Antibody Fv variants against general stress protein CsbD

The target was general stress protein CsbD from Flavobacteriaceae, possibly one domain of it: MNNMDNDKLEPKYDSGLEDRWETIRKEYRKEYPNITDEDVDYRTGEFDMLAQNIARRTNRSREEVSEEIRSWQL

The starting Fv, numbered sequentially along each chain, was: VH: EVQLVESGGGLVQPGGSLRLSCAASGYSINDYAMHWVRQAPGKGLEWIGGIIADDGFTIFSPKFKGRFTISADTSKNTAYLQMNSLRAEDTAVYYCARNSDSGPFDYWGQGTLVTVSS VL: DIQMTQSPSSLSASVGDRVTITCRASSSQRVSFLHWYQQKPGKAPKLLIYSTSSLQSGVPSRFSGSRSGTDFTLTISSLQPEDFATYYCQQGGNYITFGQGTKVEIK

The two are predicted to dock like this:
Amino acid sequence: MNNMDNDKLEPKYDSGLEDRWETIRKEYRKEYPNITDEDVDYRTGEFDMLAQNIARRTNRSREEVSEEIRSWQL
Amino acid sequence: EVQLVESGGGLVQPGGSLRLSCAASGYSINDYAMHWVRQAPGKGLEWIGGIIADDGFTIFSPKFKGRFTISADTSKNTAYLQMNSLRAEDTAVYYCARNSDSGPFDYWGQGTLVTVSS
Amino acid sequence: DIQMTQSPSSLSASVGDRVTITCRASSSQRVSFLHWYQQKPGKAPKLLIYSTSSLQSGVPSRFSGSRSGTDFTLTISSLQPEDFATYYCQQGGNYITFGQGTKVEIK
């Protein structure tokens, strides 16, 4: 259960979240003005790092940030 | 074993200043955010602010409007709360707490009492 | 930004009772997970439940957390003498917010 292989990571990396982020990021950052440009500077395929950086800035888990982004309206 | 110990509380006059310390052991303050939470006598918990010591990022509740600052000295594994222009309503027990990777505060210090009175 | 309203503010209960405490978020969009703490007089808060429903290590299984819409619930299935305390909910985000607390007293 503490095995670090990708099958044990939940939620799994979801490339659809990158597309979601690119759609919502301006509105999202209005709600979280302390997120820096460096926090959200990520490489394609490394969205988990962006989510982790936001989580650190907003006192939340990476999973909470990912779920918020996935469910963000508009 | 993770442990947080607050110190520096005491009696201070209105308009005065006080610096509280939160000494961490059992982990590095570079790895987890550190927060200050206060509790006035008979009242609930009130979040003050936090610091990510690794890059010096701080965030505050708007209620404190720049009267308080948070800093860290990673060489001493210690975070600080500088409180200025103190008022009677700042009388409280002040806690430091570690922010876990899951989002909650998983370790708390014992608290230090600050009394603001003439 | 997000306000957490706890109810009730206090309650009296007997050992063995089922106790339910609710935290209501002002907006469900920005509160995905919520945490619960127990605080006894003169002591620091202690984490009970994180991420809405996950039990912290060492916390008895009579404690549980759940969510329905904007309502988050802490349940104590069979109250024990050591459970008489004040309970707080907490959410993260741009600013951290605690509920105002629920005091559980012995009847």
């Amino acid at each position: 259960m503490n095995n670090m292989d990708n099958d044990k990571l939940e939620p799994k990396y979801d490339s659809g979240l990158e597309d979601r982020w690119e759609t919502i990021r301006k509105e999202y950052r209005k709600e979280y003005p302390n997120i820096t440009d460096e926090d959200v500077d990520y490489r394609t395929g490394e969205f988990d790092m962006l989510a982790q950086n936001i989580a650190r800035r907003t006192n939340r888990s990476r999973e909470e940030v990912s779920e918020e982004i996935r469910s963000w309206q508009l | 074993e993770v442990q947080l110990v607050e110190s520096g509380g005491g009696l201070v006059q209105p308009g005065g200043s006080l610096r509280l310390s939160c000494a961490a052991s059992g982990y590095s303050i570079n790895d987890y955010a550190m927060h200050w939470v206060r509790q006035a006598p008979g009242k609930g918990l009130e979040w003050i602010g936090g610091i990510i010591a690794d890059d010096g990022f701080t965030i505050f509740s708007p209620k404190f409007k720049g009267r308080f600052t948070i800093s860290a000295d990673t060489s001493k594994n210690t975070a600080y709360l500088q409180m200025n222009s103190l008022r009677a309503e700042d009388t409280a027990v002040y806690y430091c707490a570690r922010n876990s990777d899951s989002g909650p505060f998983d370790y708390w210090g014992q608290g230090t009492l600050v009394t603001v009175s003439s | 930004d997000i306000q957490m309203t706890q109810s009730p503010s206090s309650l009296s209960a007997s050992v063995g009772d089922r106790v339910t405490i609710t935290c209501r978020a002002s907006s469900s969009q920005r509160v995905s997970f919520l945490h619960w703490y127990q605080q006894k007089p003169g002591k620091a808060p202690k984490l009970l439940i994180y991420s809405t429903s996950s039990l912290q290590s060492g916390v008895p299984s009579r404690f549980s957390g759940s969510r329905s819409g904007t309502d988050f619930t802490l349940t104590i299935s069979s109250l024990q003498p050591e459970d008489f305390a004040t309970y707080y909910c907490q959410q993260g985000g741009n600013y951290i917010t605690f509920g105002q607390g629920t005091k559980v007293e012995i009847k």

All structures and changes in binding were computed, and none was measured.

Engagement of the target by the heavy-chain p.Phe57His/light-chain p.Asn94Asp variant was predicted to wane. In the parent sequence, Phe57 in CDR-H2 lay against target Asn34 and Arg57, and Asn94 in CDR-L3 against target Tyr32. The variant could not be placed reliably, leaving the cause unclear, and was dropped.

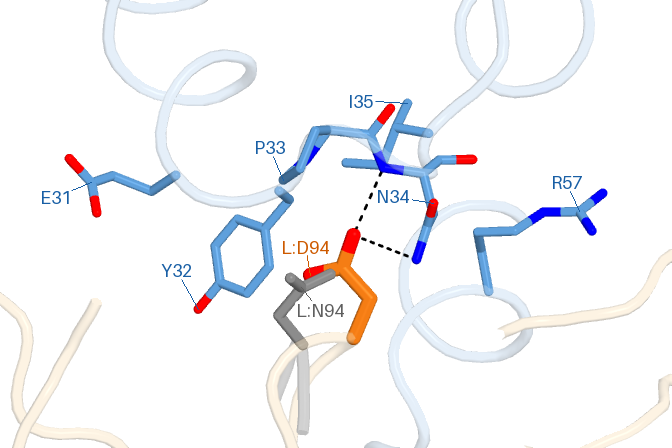
Light-chain p.Asn94Asp near target Glu31, Tyr32 and Pro33, with the old side chain gray, the new one orange and target residues blue. The close-ups each come from a single predicted structure, whose polar contacts are dashed; some don't hold up in repeat predictions, and the text doesn't count them.

Scoring light-chain p.Ser32Arg/p.Phe33Trp suggested better binding. In CDR-L1, Ser32 had grazed target Glu68, and Arg32 only grazed Glu64. Phe33 had rested on target Glu64, while Trp33 covered Glu63 as well. A broader ring and a positive charge both plausibly suited this acidic helix, though their effects were not separated. The variant became the parent sequence.

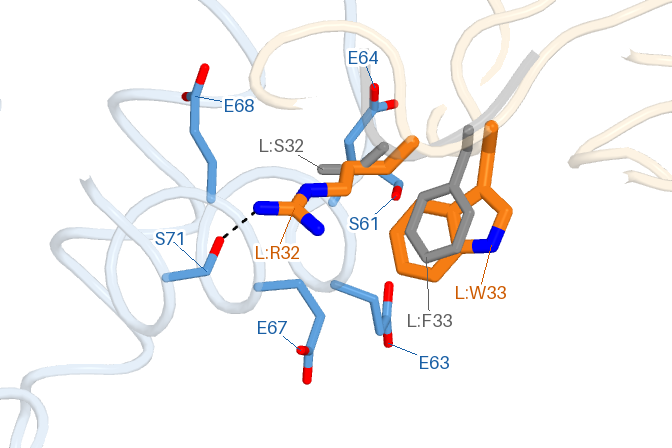
Light-chain p.Ser32Arg/p.Phe33Trp beside target Glu63, Glu64 and Glu68.

Applied to this binder, heavy-chain p.Phe57Pro/p.Gly103Pro was predicted to be highly detrimental. The edits removed the ring lying on target Asn34 and Arg57 and a CDR-H3 glycine that skimmed target Asn59 and Arg60. No dependable pose emerged. Proline restricts the backbone and may have distorted either loop. The parent sequence was kept.

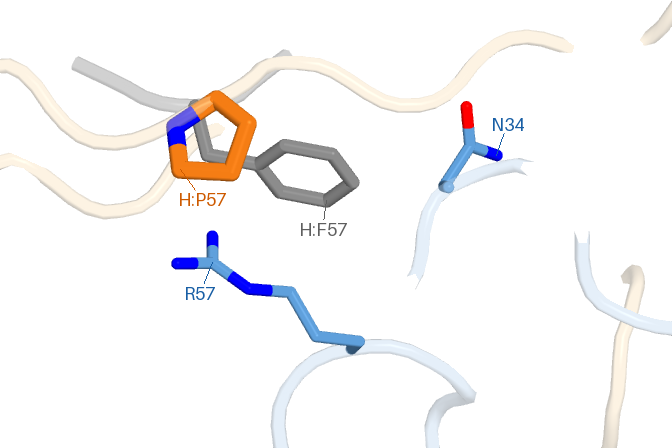
Heavy-chain p.Phe57Pro, laid onto the earlier pose, with target Asn34 and Arg57.

Modelled engagement by the light-chain p.Arg32Tyr/p.Gly93Glu variant fell sharply. Arg32 had made little contact, but Gly93 in CDR-L3 had hydrogen-bonded through its backbone to target Asn59 and the backbone of Thr58. The variant's placement was uncertain, though a side chain may have crowded that close approach. Neither edit was retained.

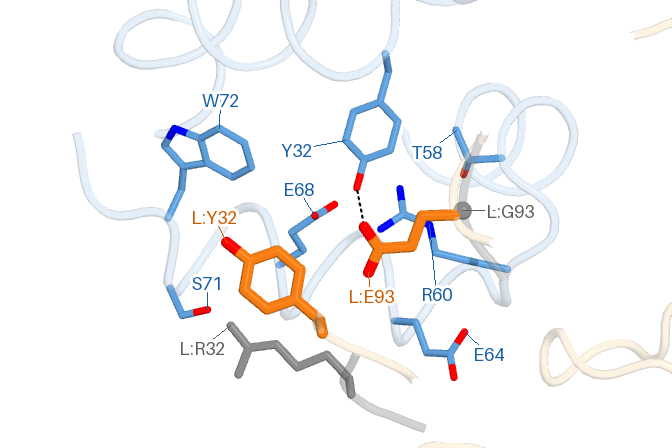
Light-chain p.Arg32Tyr/p.Gly93Glu with target Thr58, Arg60, Glu64 and Glu68.

Scoring light-chain p.Val31Tyr/p.Trp33Tyr pointed to improved binding. Val31 had lacked a stable contact, whereas Tyr31 lay across target Glu67 and Glu68. Tyr33 gave up tryptophan's contact with target Glu63 but stayed on Glu64, adding a backbone hydrogen bond there and a hydrogen bond to Glu67. Tyrosine offers both a packing surface and a donor for carboxylates, which may explain the joint gain. Both edits entered the parent sequence.

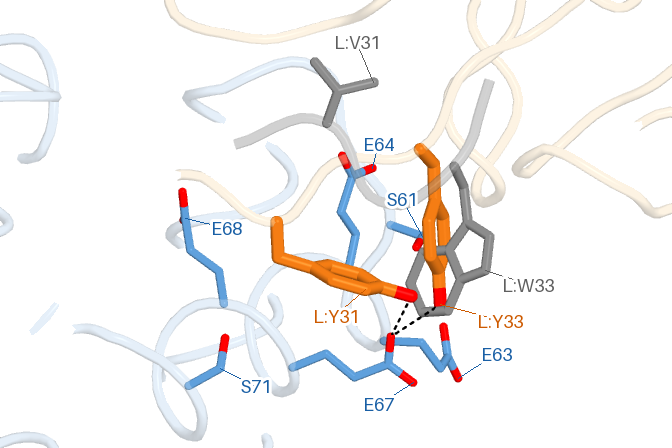
Light-chain p.Val31Tyr/p.Trp33Tyr beside target Glu64, Glu67 and Glu68.

Light-chain p.Arg30His/p.Tyr33Ile was predicted to be very harmful to binding. Arg30 had formed a salt bridge with target Glu31, and His30 leaned on target Trp72 instead. Ile33 still touched target Glu64 but lost tyrosine's hydrogen bonds. Either loss could have mattered, and the variant was discarded.

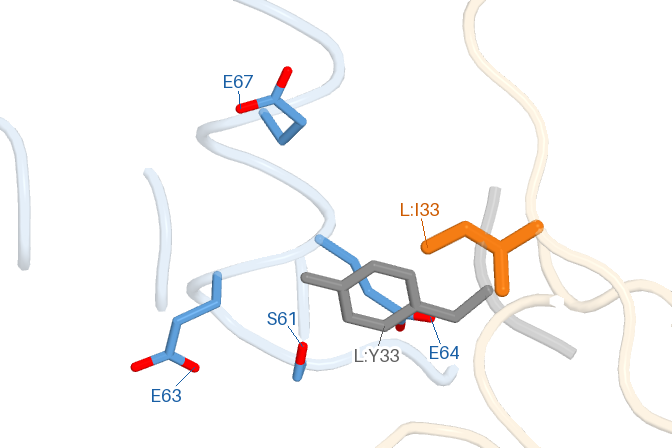
Light-chain p.Tyr33Ile with target Glu63, Glu64 and Glu67.

Engagement by the heavy-chain p.Phe57Tyr/light-chain p.Gly93Pro variant weakened greatly in the prediction. Tyr57 preserved phenylalanine's packing and added a hydrogen bond to target Asn34. Pro93, which has no backbone NH, met target Tyr32 and Arg60 but lost the bonds to Thr58 and Asn59. Light-chain Tyr31 also left target Glu67, and Tyr33 lost its backbone bond to Glu64. Proline was the likelier cause, but neither edit was kept.

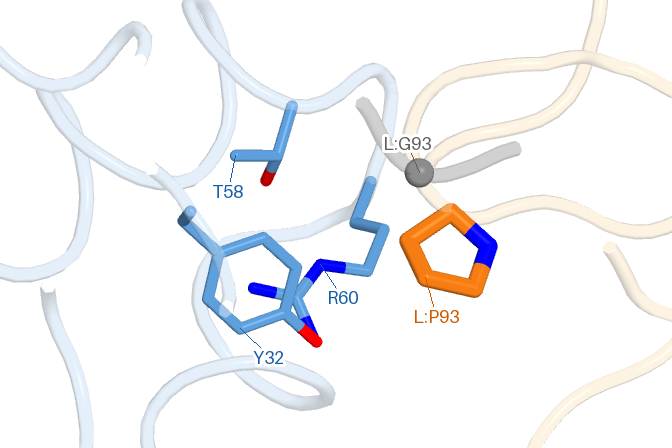
Light-chain p.Gly93Pro with target Tyr32, Thr58 and Arg60.

Scoring light-chain p.Asn94Ala suggested essentially unchanged binding. Alanine stayed against target Tyr32 but lacked asparagine's hydrogen bond to the Glu31 backbone. Light-chain Gly93 lost its bond to target Asn59, while light-chain Arg30 gained contact with Trp72. The amide therefore seemed dispensable, although the parent sequence retained it.

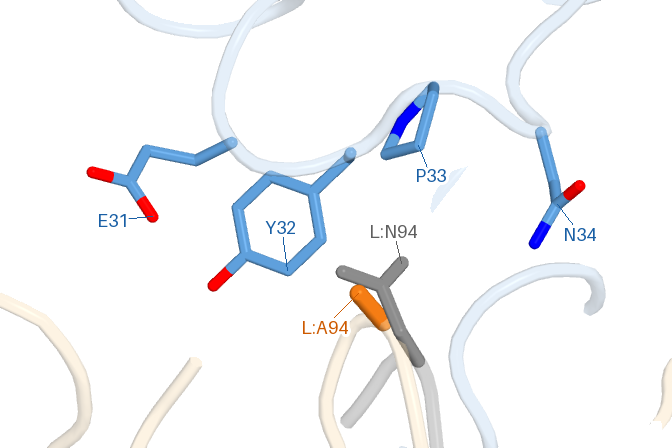
Light-chain p.Asn94Ala with target Glu31 and Tyr32.

On its own, light-chain p.Tyr33Pro was predicted to be severely detrimental. Proline sat against target Arg60 and Glu64 without tyrosine's hydrogen bonds to Glu64 and Glu67. New light-chain contacts did not compensate: Arg30 met target Trp72, Arg32 formed a salt bridge with Glu31, and Ser51 hydrogen-bonded to Glu64. Position 33 apparently needed its ring, an unconstrained backbone or both, and Tyr33 stayed.

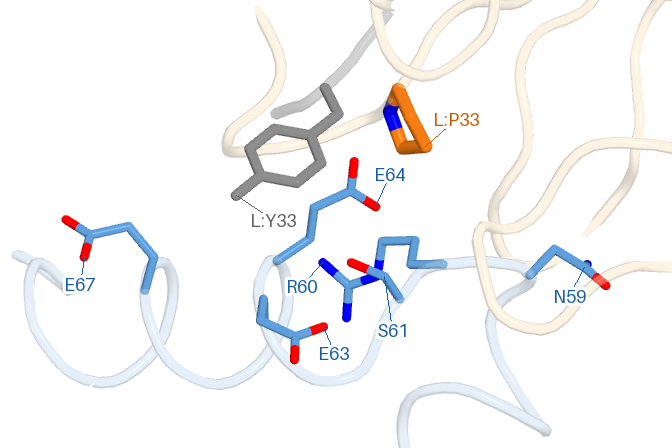
Light-chain p.Tyr33Pro with target Arg60, Glu64 and Glu67.

Computed engagement by the heavy-chain p.Asn99Lys/light-chain p.Tyr33Phe variant remained about the same. Asn99 in CDR-H3 made only marginal contact with target Asn59 in the parent sequence, while Lys99 lay along it and hydrogen-bonded to the Arg60 backbone. Phe33 lost the bond to target Glu67, but kept the Glu64 contacts and reached Glu63. Either the hydroxyl mattered little or lysine offset its loss. The parent sequence stood.

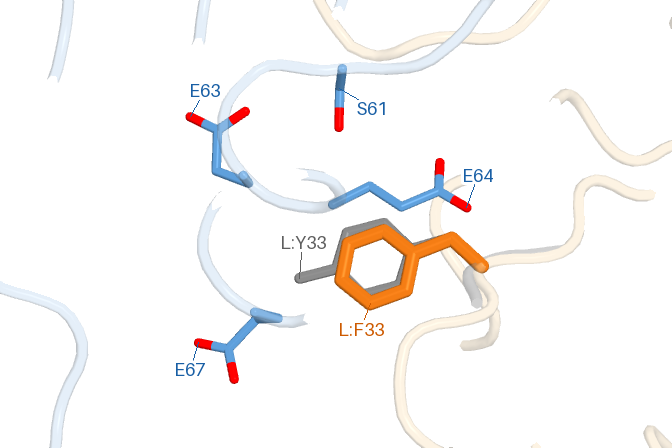
Light-chain p.Tyr33Phe with target Glu63, Glu64 and Glu67, the old binder laid onto the new pose.

Scoring light-chain p.Arg30Ile/p.Tyr33Ile suggested much poorer binding. Ile30 lost the salt bridge to target Glu31 and merely brushed Ser71. Ile33 again rested on target Glu64 without hydrogen bonds. The result fitted a preference for an aromatic residue at 33, although isoleucine was never tried there with Arg30 intact. The variant was set aside.

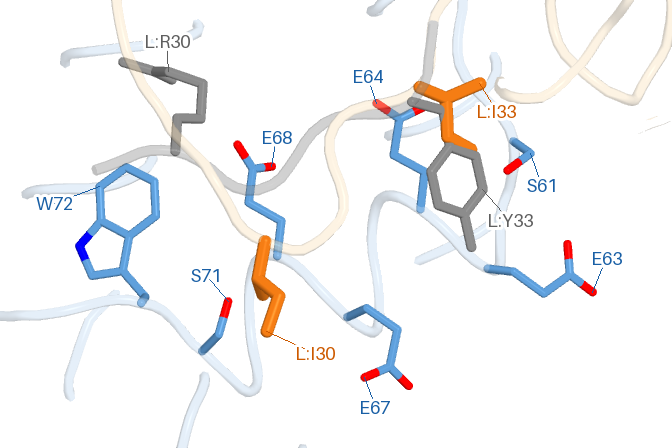
Light-chain p.Arg30Ile/p.Tyr33Ile with target Glu64, Glu67 and Ser71.

Applied to the parent sequence, light-chain p.Gly93Tyr was predicted to impair binding. Tyrosine lay against target Tyr32, Thr58 and Arg60 and kept the bond to Asn59, but the backbone pairing with Thr58 disappeared. Light-chain Tyr31 again left target Glu67, and Tyr33 lost its backbone bond to Glu64. The added bulk probably displaced both loops, and glycine was retained.

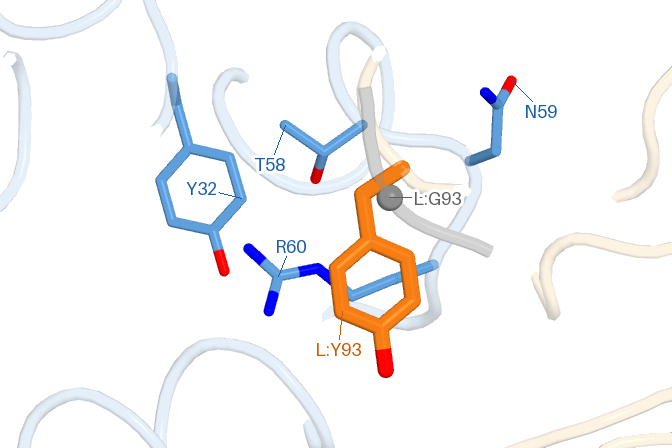
Light-chain p.Gly93Tyr with target Tyr32, Thr58, Asn59 and Arg60.

Engagement by the heavy-chain p.Asn99Gln variant was predicted to intensify. Asparagine had hydrogen-bonded to target Asn59 in the starting design but now scarcely reached it. Glutamine both packed and hydrogen-bonded there, probably because its extra methylene brought the amide within range. Light-chain Arg32 also gained a hydrogen bond to target Ser71, while light-chain Tyr31 left Glu67. This became the parent sequence.

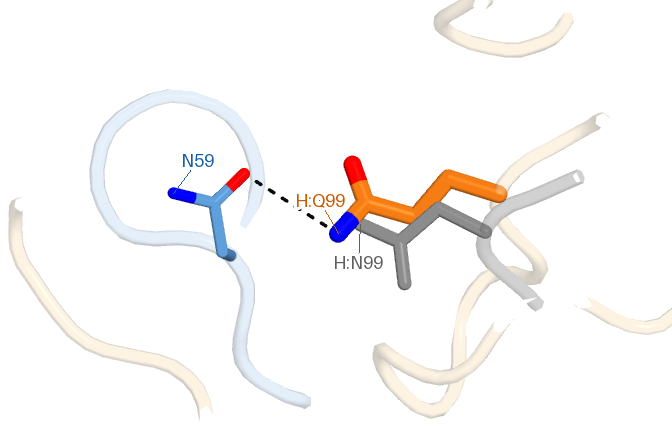
Heavy-chain p.Asn99Gln beside target Asn59.

Scoring heavy-chain p.Asn30Phe/p.Ile52Val suggested poorer binding. Asn30 in CDR-H1 had skimmed target Arg56, and Phe30 found no lasting contact. Ile52 in CDR-H2 had rested on Arg56, which the shorter valine hardly reached. Heavy-chain Gln99 shifted its hydrogen bond to the backbone of target Asn59, and light-chain Arg32 lost its bond to Ser71. Looser packing around Arg56 may have contributed, and neither edit was adopted.

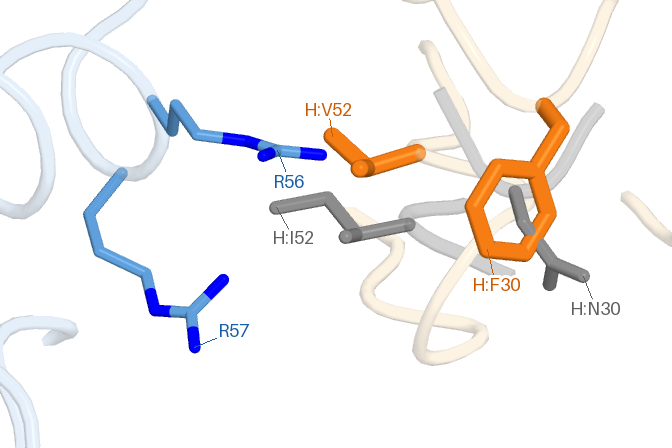
Heavy-chain p.Asn30Phe/p.Ile52Val with target Arg56 and Arg57.

Heavy-chain p.Asp55Asn/p.Ser102Asn was predicted to be strongly detrimental. Asp55 in CDR-H2 had formed a salt bridge with target Arg57, whereas neutral Asn55 held no steady contact. In CDR-H3, Ser102 had grazed target Arg60 and Ser61, and Asn102 grazed only Ser61. The lost charge was the more plausible cause, though it was not isolated. The parent sequence was unchanged.

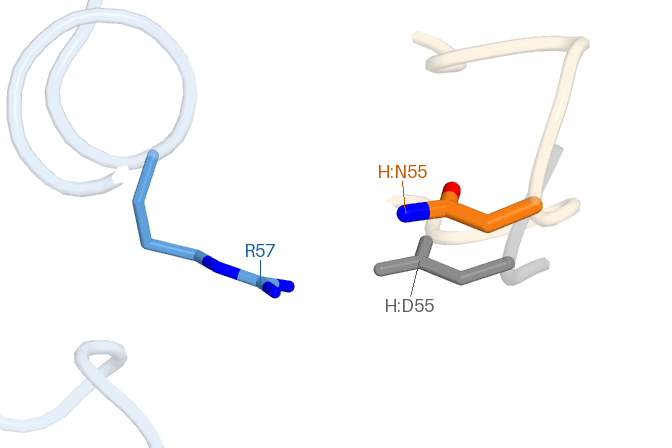
Heavy-chain p.Asp55Asn with target Arg57.

Predicted engagement by the light-chain p.Asn94Phe variant dropped steeply. Asn94 had touched target Tyr32 and bonded to the Glu31 backbone, but the variant gave no trustworthy pose. Since alanine had been tolerated, excess bulk was a likelier explanation than the missing bond. The edit was not kept.

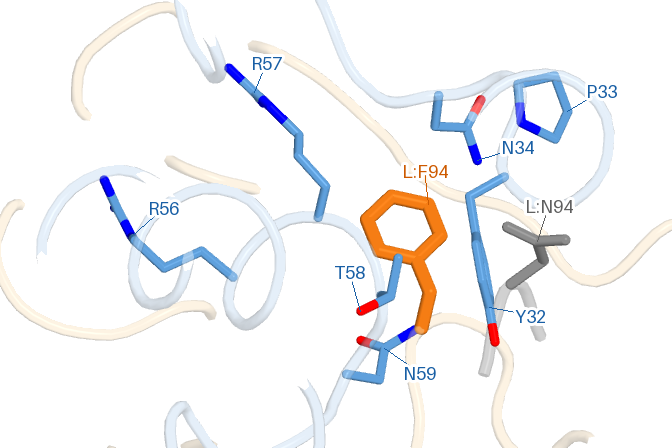
Light-chain p.Asn94Phe, laid onto the earlier pose, with target Tyr32, Pro33 and Thr58.

The best design carried heavy-chain p.Asn99Gln and light-chain p.Val31Tyr/p.Ser32Arg/p.Phe33Tyr. It was predicted to bind far better than the start, with moderate confidence in its interface.

Its sequence was: VH: EVQLVESGGGLVQPGGSLRLSCAASGYSINDYAMHWVRQAPGKGLEWIGGIIADDGFTIFSPKFKGRFTISADTSKNTAYLQMNSLRAEDTAVYYCARQSDSGPFDYWGQGTLVTVSS VL: DIQMTQSPSSLSASVGDRVTITCRASSSQRYRYLHWYQQKPGKAPKLLIYSTSSLQSGVPSRFSGSRSGTDFTLTISSLQPEDFATYYCQQGGNYITFGQGTKVEIK

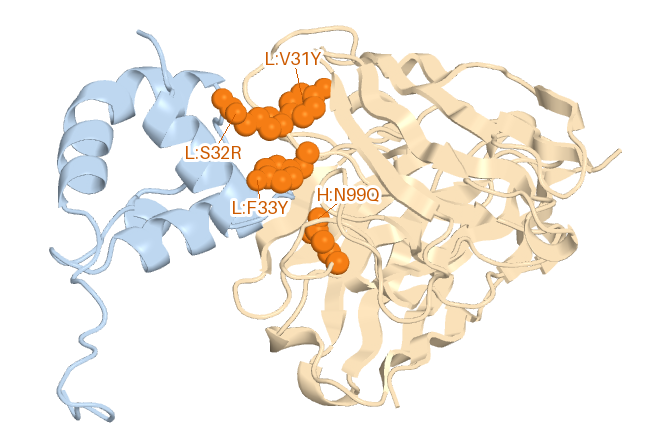
The final complex, with the target pale blue, the binder pale orange and side chains differing from the start as orange spheres.

Against the target's basic Arg56 and Arg57, the predictions favored acidic heavy-chain Asp54 and Asp55, with Ile52 and Phe57 providing packing. At target Thr58 and Asn59, they favored glycine at light-chain 93 for backbone hydrogen bonds and glutamine's longer amide at heavy-chain 99, supported by light-chain Ile96. Beside target Tyr32, light-chain 94 did best with a small, neutral side chain. Along the acidic helix from target Glu63 to Ser71, they favored an aromatic residue at light-chain 33, with Arg32 reaching Glu67 and Ser71. Light-chain Tyr31 arrived in an improved pair but was not a main final contact.

The predictions argued against proline at light-chain 33, replacing light-chain Gly93, and a bulky ring at light-chain 94. On evidence from paired edits only, they also disfavored isoleucine at light-chain 33, removing light-chain Arg30, neutralizing heavy-chain Asp55, shortening heavy-chain Ile52, and putting proline in the heavy-chain contact loops.